A phenylalanine juts from a helix of the target, the multifunctional methyltransferase subunit TRM112-like protein from Protostomia, and two helices of a 65-residue minibinder meet around its ring.

Target sequence: MKLLTHNFLSSRFLKNVTTGYPLKLTIEEKNVVEAEIDVNFLKNVMVKIDYAVLYEAAKSVGEDENLPSPNAIVDIDSLNEQQLKQLHRVLVCLDVVIGSLECPETGRIFPIRDGIPNLLVNEDEVS

Starting binder: DKEIQELKQRLARLFDKSPYNYEDEKIEEEEEIVQEIIKLRLGKSVKFKDPADFLFAVIDLIKEN

Modelled complex:
């Protein structure tokens, strides 16, 4: 699971959950998958990202070095080469192979196995 | 609700697998899922003007999770 996908996922589909965001990420195994930088893609997804959530997720795994500060608006065109490479790395290259996602309201835990987050639940749990 | 939630999970997994890679087969599968969700909600299909509008539709559906 990429940290880009973590940024978009919530547990709002659960009964008695108001926001369900951000999901608490626990990492047991991570890998880095190389990809070529696509600046236009990065510009587009930055419109949709909660950057403070991305920054804290990256920091929790020791990936915040050279990552742009969450205290200002992140402008892709203003980043230096190191910042651009690090943003690309944490969004799309870093893969959570084994871990979990936890609802911040109810503590419901969802597994990540083989890089695949599983948030499927029984019909009686869906609001 | 569960059918739509399962479709959103499939969309999220497909998006997560290759976020940068917009190969025709991936885009076709993502569009099938998006159109199925829209059909279940509105009873009709929607046409996307450009790739950015489609990308945002994919992201917005994942975020609704």
């Amino acid at each position: 699971m990429k940290l880009l996908t973590h940024n978009f996922l919530s547990s709002r589909f659960l009964k008695n959950v108001t926001t369900g965001y951000p999901l608490k990420l626990t990492i047991e195994e991570k890998n880095v998958v190389e990809a070529e930088i696509d600046v236009n893609f990065l510009k587009n997804v930055m419109v949709k990202i909660d950057y403070a959530v991305l920054y804290e997720a990256a920091k929790s795994v020791g990936e915040d070095e050279n990552l742009p500060s969450p205290n200002a608006i992140v402008d892709i065109d203003s980043l230096n080469e190191q910042q651009l490479k690090q943003l690309h790395r944490v969004l799309v290259c870093l893969d959570v192979v084994i871990g979990s996602l936890e609802c911040p309201e109810t503590g419901r835990i969802f597994p990540i196995r083989d890089g695949i987050p599983n948030l499927l639940v029984n019909e009686d749990e869906v609001s | 609700d569960k059918e739509i939630q399962e479709l959103k999970q499939r969309l999220a997994r497909l998006f997560d697998k290759s976020p940068y890679n917009y190969e025709d087969e991936k885009i076709e599968e993502e569009e099938e899922i998006v159109q199925e969700i829209i059909k279940l909600r509105l009873g009709k299909s929607v046409k996307f003007k450009d790739p950015a509008d489609f990308l945002f539709a994919v992201i917005d559906l994942i975020k609704e999770n």

All structures and outcomes here are computed, and none has been checked by experiment. Each variant mutates the best binder so far, the incumbent. Residues belong to the binder unless marked as the target's.

Q: Gln5 touches target Phe13 and Leu119, Phe15 target Leu4 and Phe8, Tyr20 a patch around target His88, and Phe56 target Asn44 and Lys48. What does Gln5Phe + Phe15Val + Tyr20Asn + Phe56Trp do?

A: It is predicted to be very harmful, leaving no reliable pose. Valine may cover the hydrophobic patch poorly, though any of the mutations could be responsible.

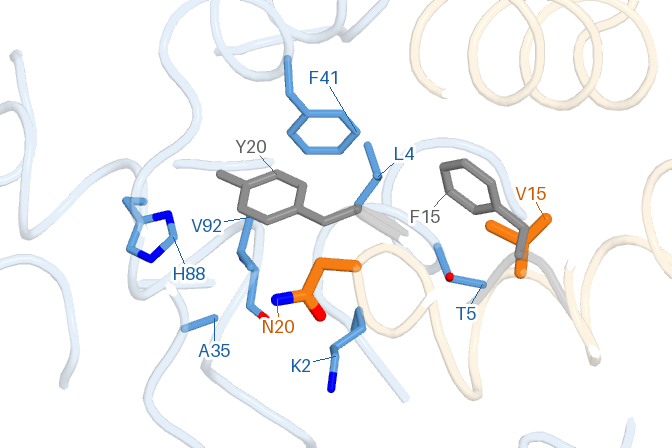
Tyr20Asn and Phe15Val, old side chains gray and new orange, with target Leu4, Phe41 and His88 in blue. In every panel, a dashed line is a polar contact in that particular model; some don't hold up in repeat predictions, and the text doesn't count them.

Q: Lys2 touches target Val121 and Glu123, Arg13 target Ile116, and Ile59 target Phe8 and Lys48, while Asp16 hydrogen-bonds to target Lys2 and Thr5. What about Lys2Arg + Arg13Phe + Asp16Glu + Ile59Leu?

A: The modelled interface deteriorates sharply, and the binder's placement becomes uncertain. Even conservative mutations alter reach and shape, but the new aromatic ring is also suspect.

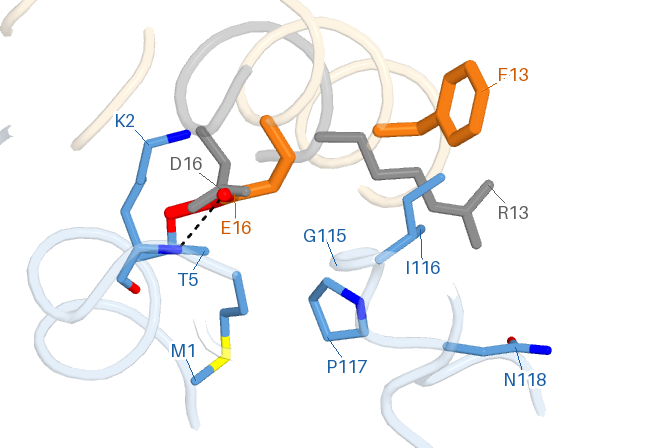
Asp16Glu and Arg13Phe beside target Lys2, Thr5 and Ile116.

Q: Phe56 rests on target Asn44 and Lys48, and Ile62 on target Phe8. How does Phe56Tyr + Ile62Val fare?

A: It is expected to be a weaker binder. Tyrosine keeps the old contacts, while valine only grazes target Phe8 and Leu9, suggesting that the lost methyl group matters.

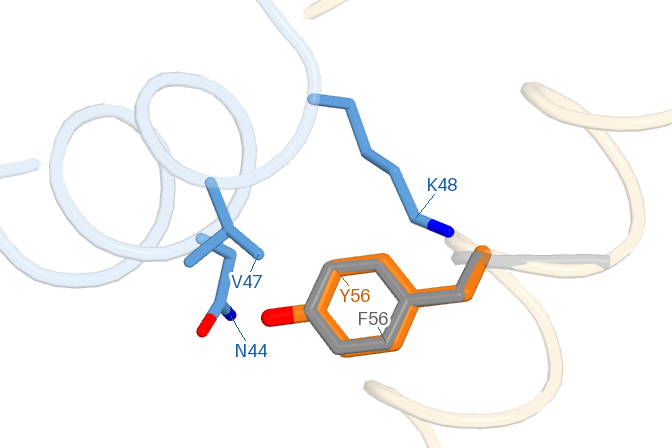
Phe56Tyr with target Asn44 and Lys48.

Q: Tyr22 brushes target Phe41. What if the same mutation at 56 comes as Tyr22Gly + Phe56Tyr?

A: This is predicted to be harmless, and the incumbent stays. Gly22 makes no lasting contact, and Pro19 leaves target Val92. Tyr56 appears tolerated, which points to Ile62Val in the previous variant.

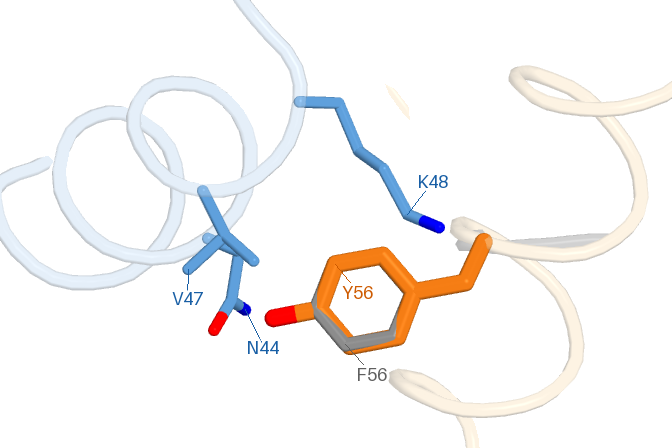
Phe56Tyr near target Asn44, Val47 and Lys48.

Q: Arg13 meets target Ile116, Leu55 target Phe41, and Ile59 target Phe8, while Asp60 forms a salt bridge with target Lys48. What follows from Arg13Phe + Leu55Met + Ile59Glu + Asp60Ser?

A: The set is computed to be highly unfavorable, with no dependable pose. Placing a charge against an aromatic face while removing a salt bridge is a plausible cause.

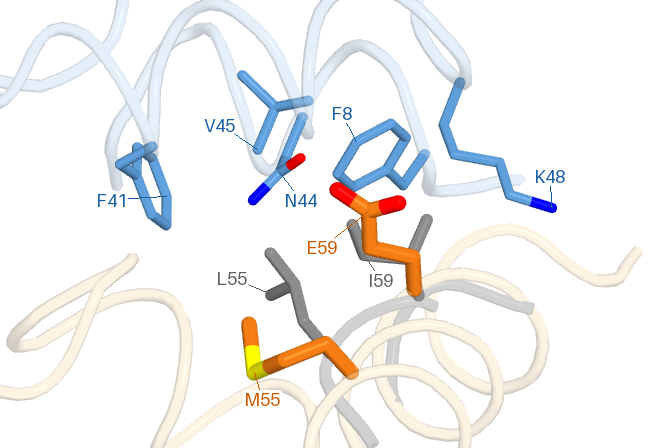
Ile59Glu and Leu55Met laid onto the incumbent's pose, with target Phe8, Phe41 and Lys48.

Q: Asp16 hydrogen-bonds to the target's Thr5 and Lys2 backbone, and Lys17 skims target Lys2. What does Asp16Phe + Lys17Ile bring?

A: A much weaker binder is expected, and no trustworthy pose emerges. Phenylalanine cannot replace aspartate's side-chain hydrogen bonds, which probably contributes.

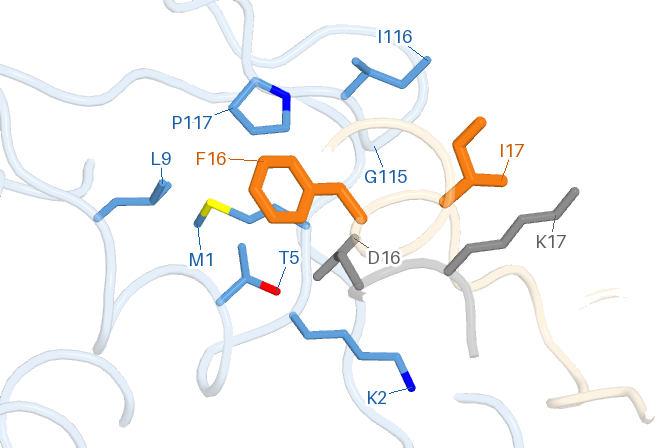
Asp16Phe and Lys17Ile beside target Met1, Lys2 and Thr5.

Q: Gln5 lies against target Phe13 and hydrogen-bonds to the backbone of target Leu119, while Tyr22 grazes target Phe41. How about Gln5Val + Tyr22Leu?

A: The modelled interface deteriorates. Val5 keeps target Phe13 but loses the hydrogen bond, Leu22 finds no steady partner, and Glu6 and Gln9 leave target Leu120. Valine may be too short to compensate through packing.

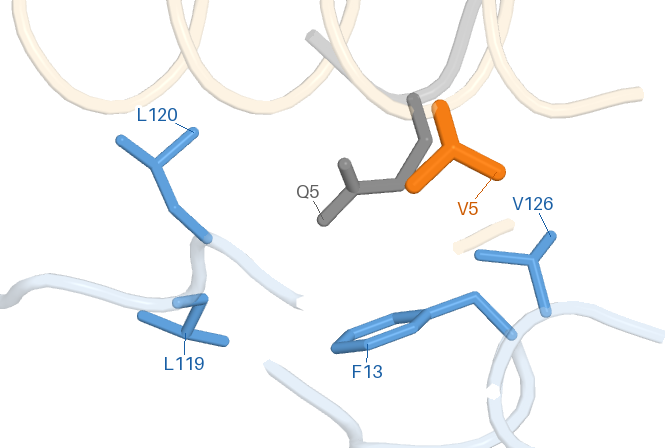
Gln5Val with target Phe13, Leu119 and Leu120.

Q: Tyr20 spreads across the target's Ala35, Ile37, Asp38, Phe41 and Val92 and hydrogen-bonds to its His88. Ala52 just reaches target Asn44, and Gln5 and Phe56 sit as before. What comes of Gln5Leu + Tyr20Gln + Ala52Tyr + Phe56Asn?

A: The combination is predicted to be helpful and becomes the incumbent. Leu5 contacts target Phe13 and Val126. Gln20 hydrogen-bonds to the backbone of target Glu36 while keeping target Phe41 and Val92. Tyr52 covers target Asn40 and Asn44, Asn56 hydrogen-bonds to the latter, and Tyr22 gains a bond to target Asp38. Amides may suit this polar rim, but no mutation can be credited alone.

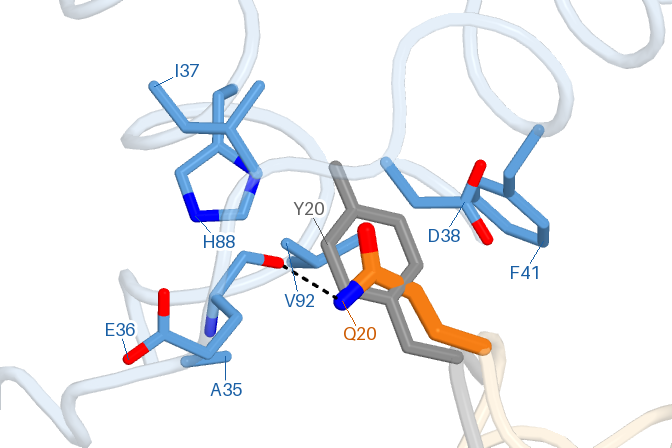
Tyr20Gln among target Glu36, Phe41, His88 and Val92.

Q: Leu5 touches target Phe13 and Val126, Arg13 target Ile116, Ile59 target Phe8, and Asp60 target Lys48. What does Leu5Ala + Arg13Asn + Ile59Thr + Asp60Asn do?

A: It is computed to be strongly unfavorable. Ala5 and Asn13 scarcely reach the target, Thr59 keeps its partners, and Asn60 reduces the salt bridge to a hydrogen bond. Losses of hydrophobic surface and charge pairing probably add up.

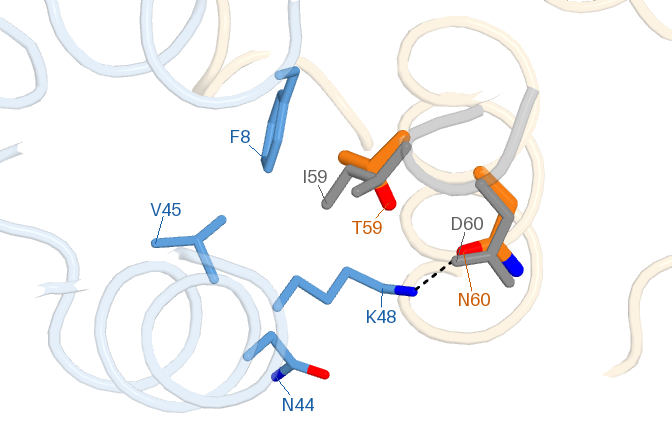
Ile59Thr and Asp60Asn beside target Phe8 and Lys48.

Q: Lys17 skims target Lys2, Leu55 meets target Phe41, Ile59 target Phe8, and Asn65 target Ser10 and Phe13. What happens with Lys17Asp + Leu55Pro + Ile59His + Asn65Ser?

A: The modelled interface deteriorates severely, and the pose is unresolved. Proline may disrupt the binder's third helix, and histidine may fit poorly against target Phe8.

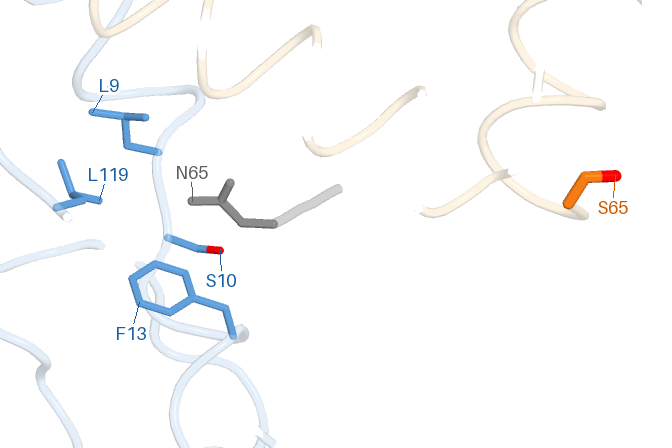
Asn65Ser laid onto the incumbent's pose, near target Ser10 and Phe13.

Q: Pro19, in a loop, sits on target Phe41 and Val92, and Asn56 hydrogen-bonds to target Asn44. How does Pro19Phe + Asn56Ser compare?

A: It is predicted to be harmful. Phe19 adds target Lys2 and Leu4, and Ser56 bonds to target Lys48 instead, but Asp16 and Gln20 each lose a hydrogen bond. The ring may gain its contacts by displacing its neighbors.

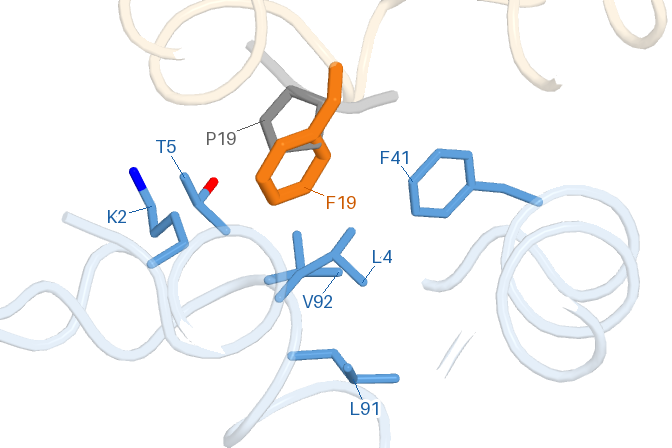
Pro19Phe among target Lys2, Leu4, Phe41 and Val92.

Q: Ala12 grazes target Thr5 and Leu9, Tyr52 covers target Asn40 and Asn44, and Asp60 and Lys63 both engage target Lys48. What of Ala12Thr + Tyr52Glu + Asp60Gln + Lys63Glu?

A: A weaker binder is expected. Thr12 adds no contact, Glu52 loses target Asn40, and both the salt bridge and the hydrogen bond to the backbone of target Lys48 vanish. Releasing that lysine is a likely cost.

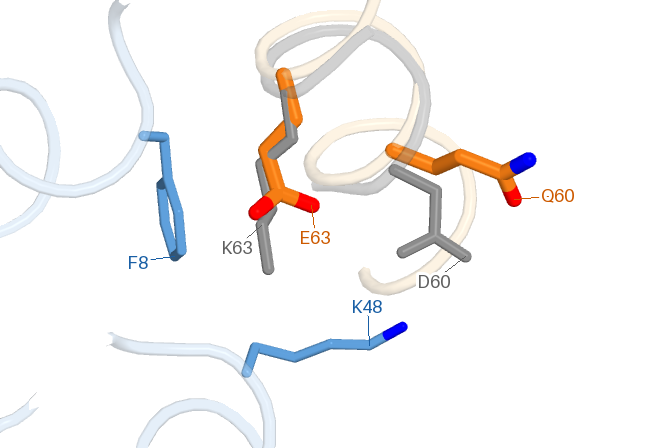
Lys63Glu and Asp60Gln with target Phe8 and Lys48.

Q: Ala12 hardly reaches target Leu9, while Tyr22 hydrogen-bonds to target Asp38 and leans on target Phe41. What does Ala12Ile + Tyr22Lys yield?

A: The pair is computed to be favorable and is carried forward in the new incumbent. Ile12 settles against target Leu9, and Lys22 forms a salt bridge with target Asp38. Filling a hydrophobic gap, pairing charges, or both could explain the gain.

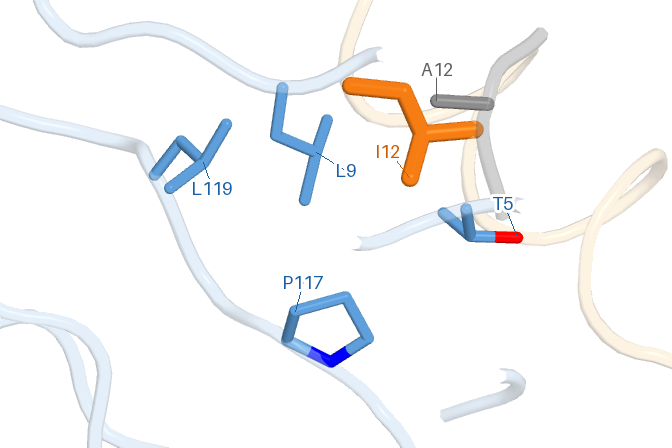
Ala12Ile near target Thr5 and Leu9.

Q: Leu5 now touches target Phe13 and Leu120, and Asp16 still holds target Met1, Lys2 and Thr5. How about Leu5Phe + Asp16Leu?

A: This is predicted to be very harmful, with no credible pose. Leucine resembles aspartate in shape but lacks its hydrogen-bond acceptors, although bulk at position 5 may also matter.

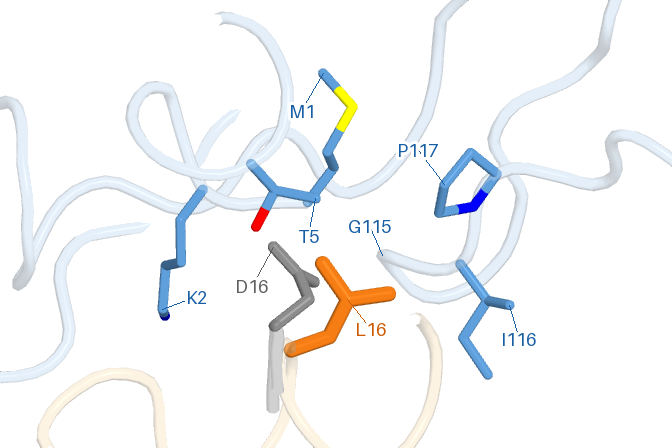
Asp16Leu beside target Met1, Lys2 and Thr5.

Q: Neither Leu14 nor Leu61 steadily touches the target. What does Leu14Val + Leu61Arg do?

A: The modelled interface deteriorates greatly. The pose shifts, with Arg61 reaching target Asn7, Phe8, Tyr21 and Lys48 while binder Lys2, Leu5 and Pro19 lose contacts. Arginine may pull the binder out of register or disturb its own packing.

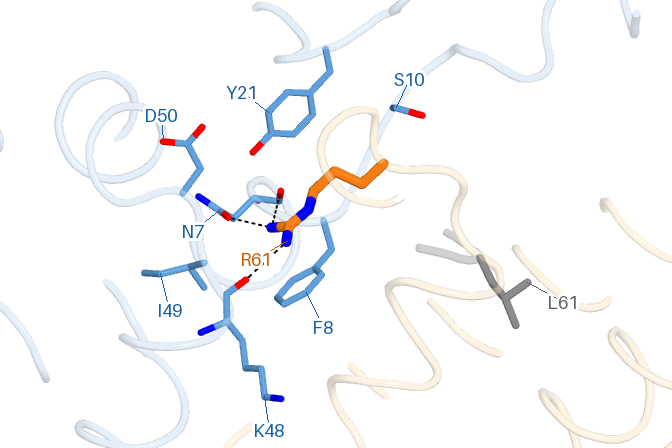
Leu61Arg, with the old binder laid onto the new pose, near target Asn7, Phe8, Tyr21 and Lys48.

Q: Glu23, like Leu14, has no lasting target contact. How does Leu14Val + Glu23Asp fare?

A: It is predicted to be harmless, and the incumbent stays. Neither new residue engages the target. Binder Lys2, Leu5 and Pro19 lose the same contacts as in the previous variant, so Leu61Arg and the shifted pose are the likelier source of that decline.

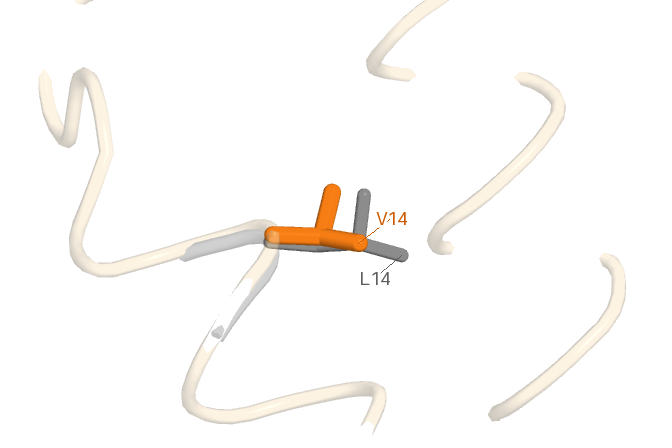
Leu14Val, with no target residue close enough to draw.

The best design overall carries Gln5Leu + Ala12Ile + Tyr20Gln + Tyr22Lys + Ala52Tyr + Phe56Asn. Its interface is confidently modelled, and it is expected to be a stronger binder than the start.

Final binder: DKEILELKQRLIRLFDKSPQNKEDEKIEEEEEIVQEIIKLRLGKSVKFKDPYDFLNAVIDLIKEN

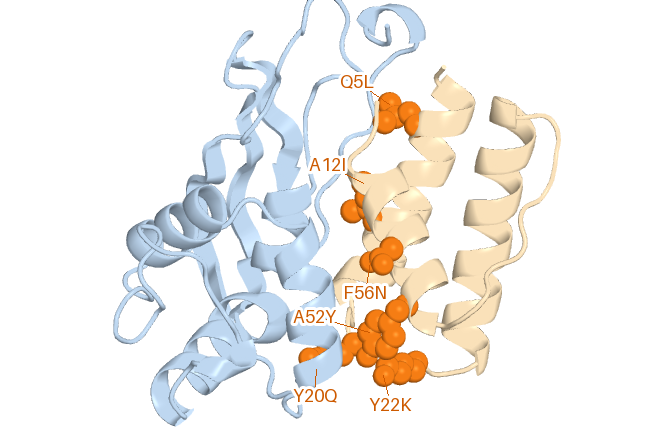
The final complex, target pale blue and binder pale orange, with side chains that differ from the start as orange spheres.

The predictions favor a hydrophobic center: Phe15, Ile59 and Ile62 around target Phe8, Ile12 on target Leu9, Leu5 on target Phe13, and Leu55 on target Phe41. Around it they favor matched polar partners: Asp16 for target Lys2 and Thr5, amides at 20 and 56 for the target's Glu36 backbone and Asn44, Lys22 for target Asp38, and Asp60 for target Lys48, with Tyr52 covering the rim.

Because the mutations come in groups, these preferences remain inferences. The predictions argue against shrinking the central side chains or making them polar, replacing Asp16, neutralizing Asp60, and placing a bulky ring at 19, proline at 55 or arginine at 61.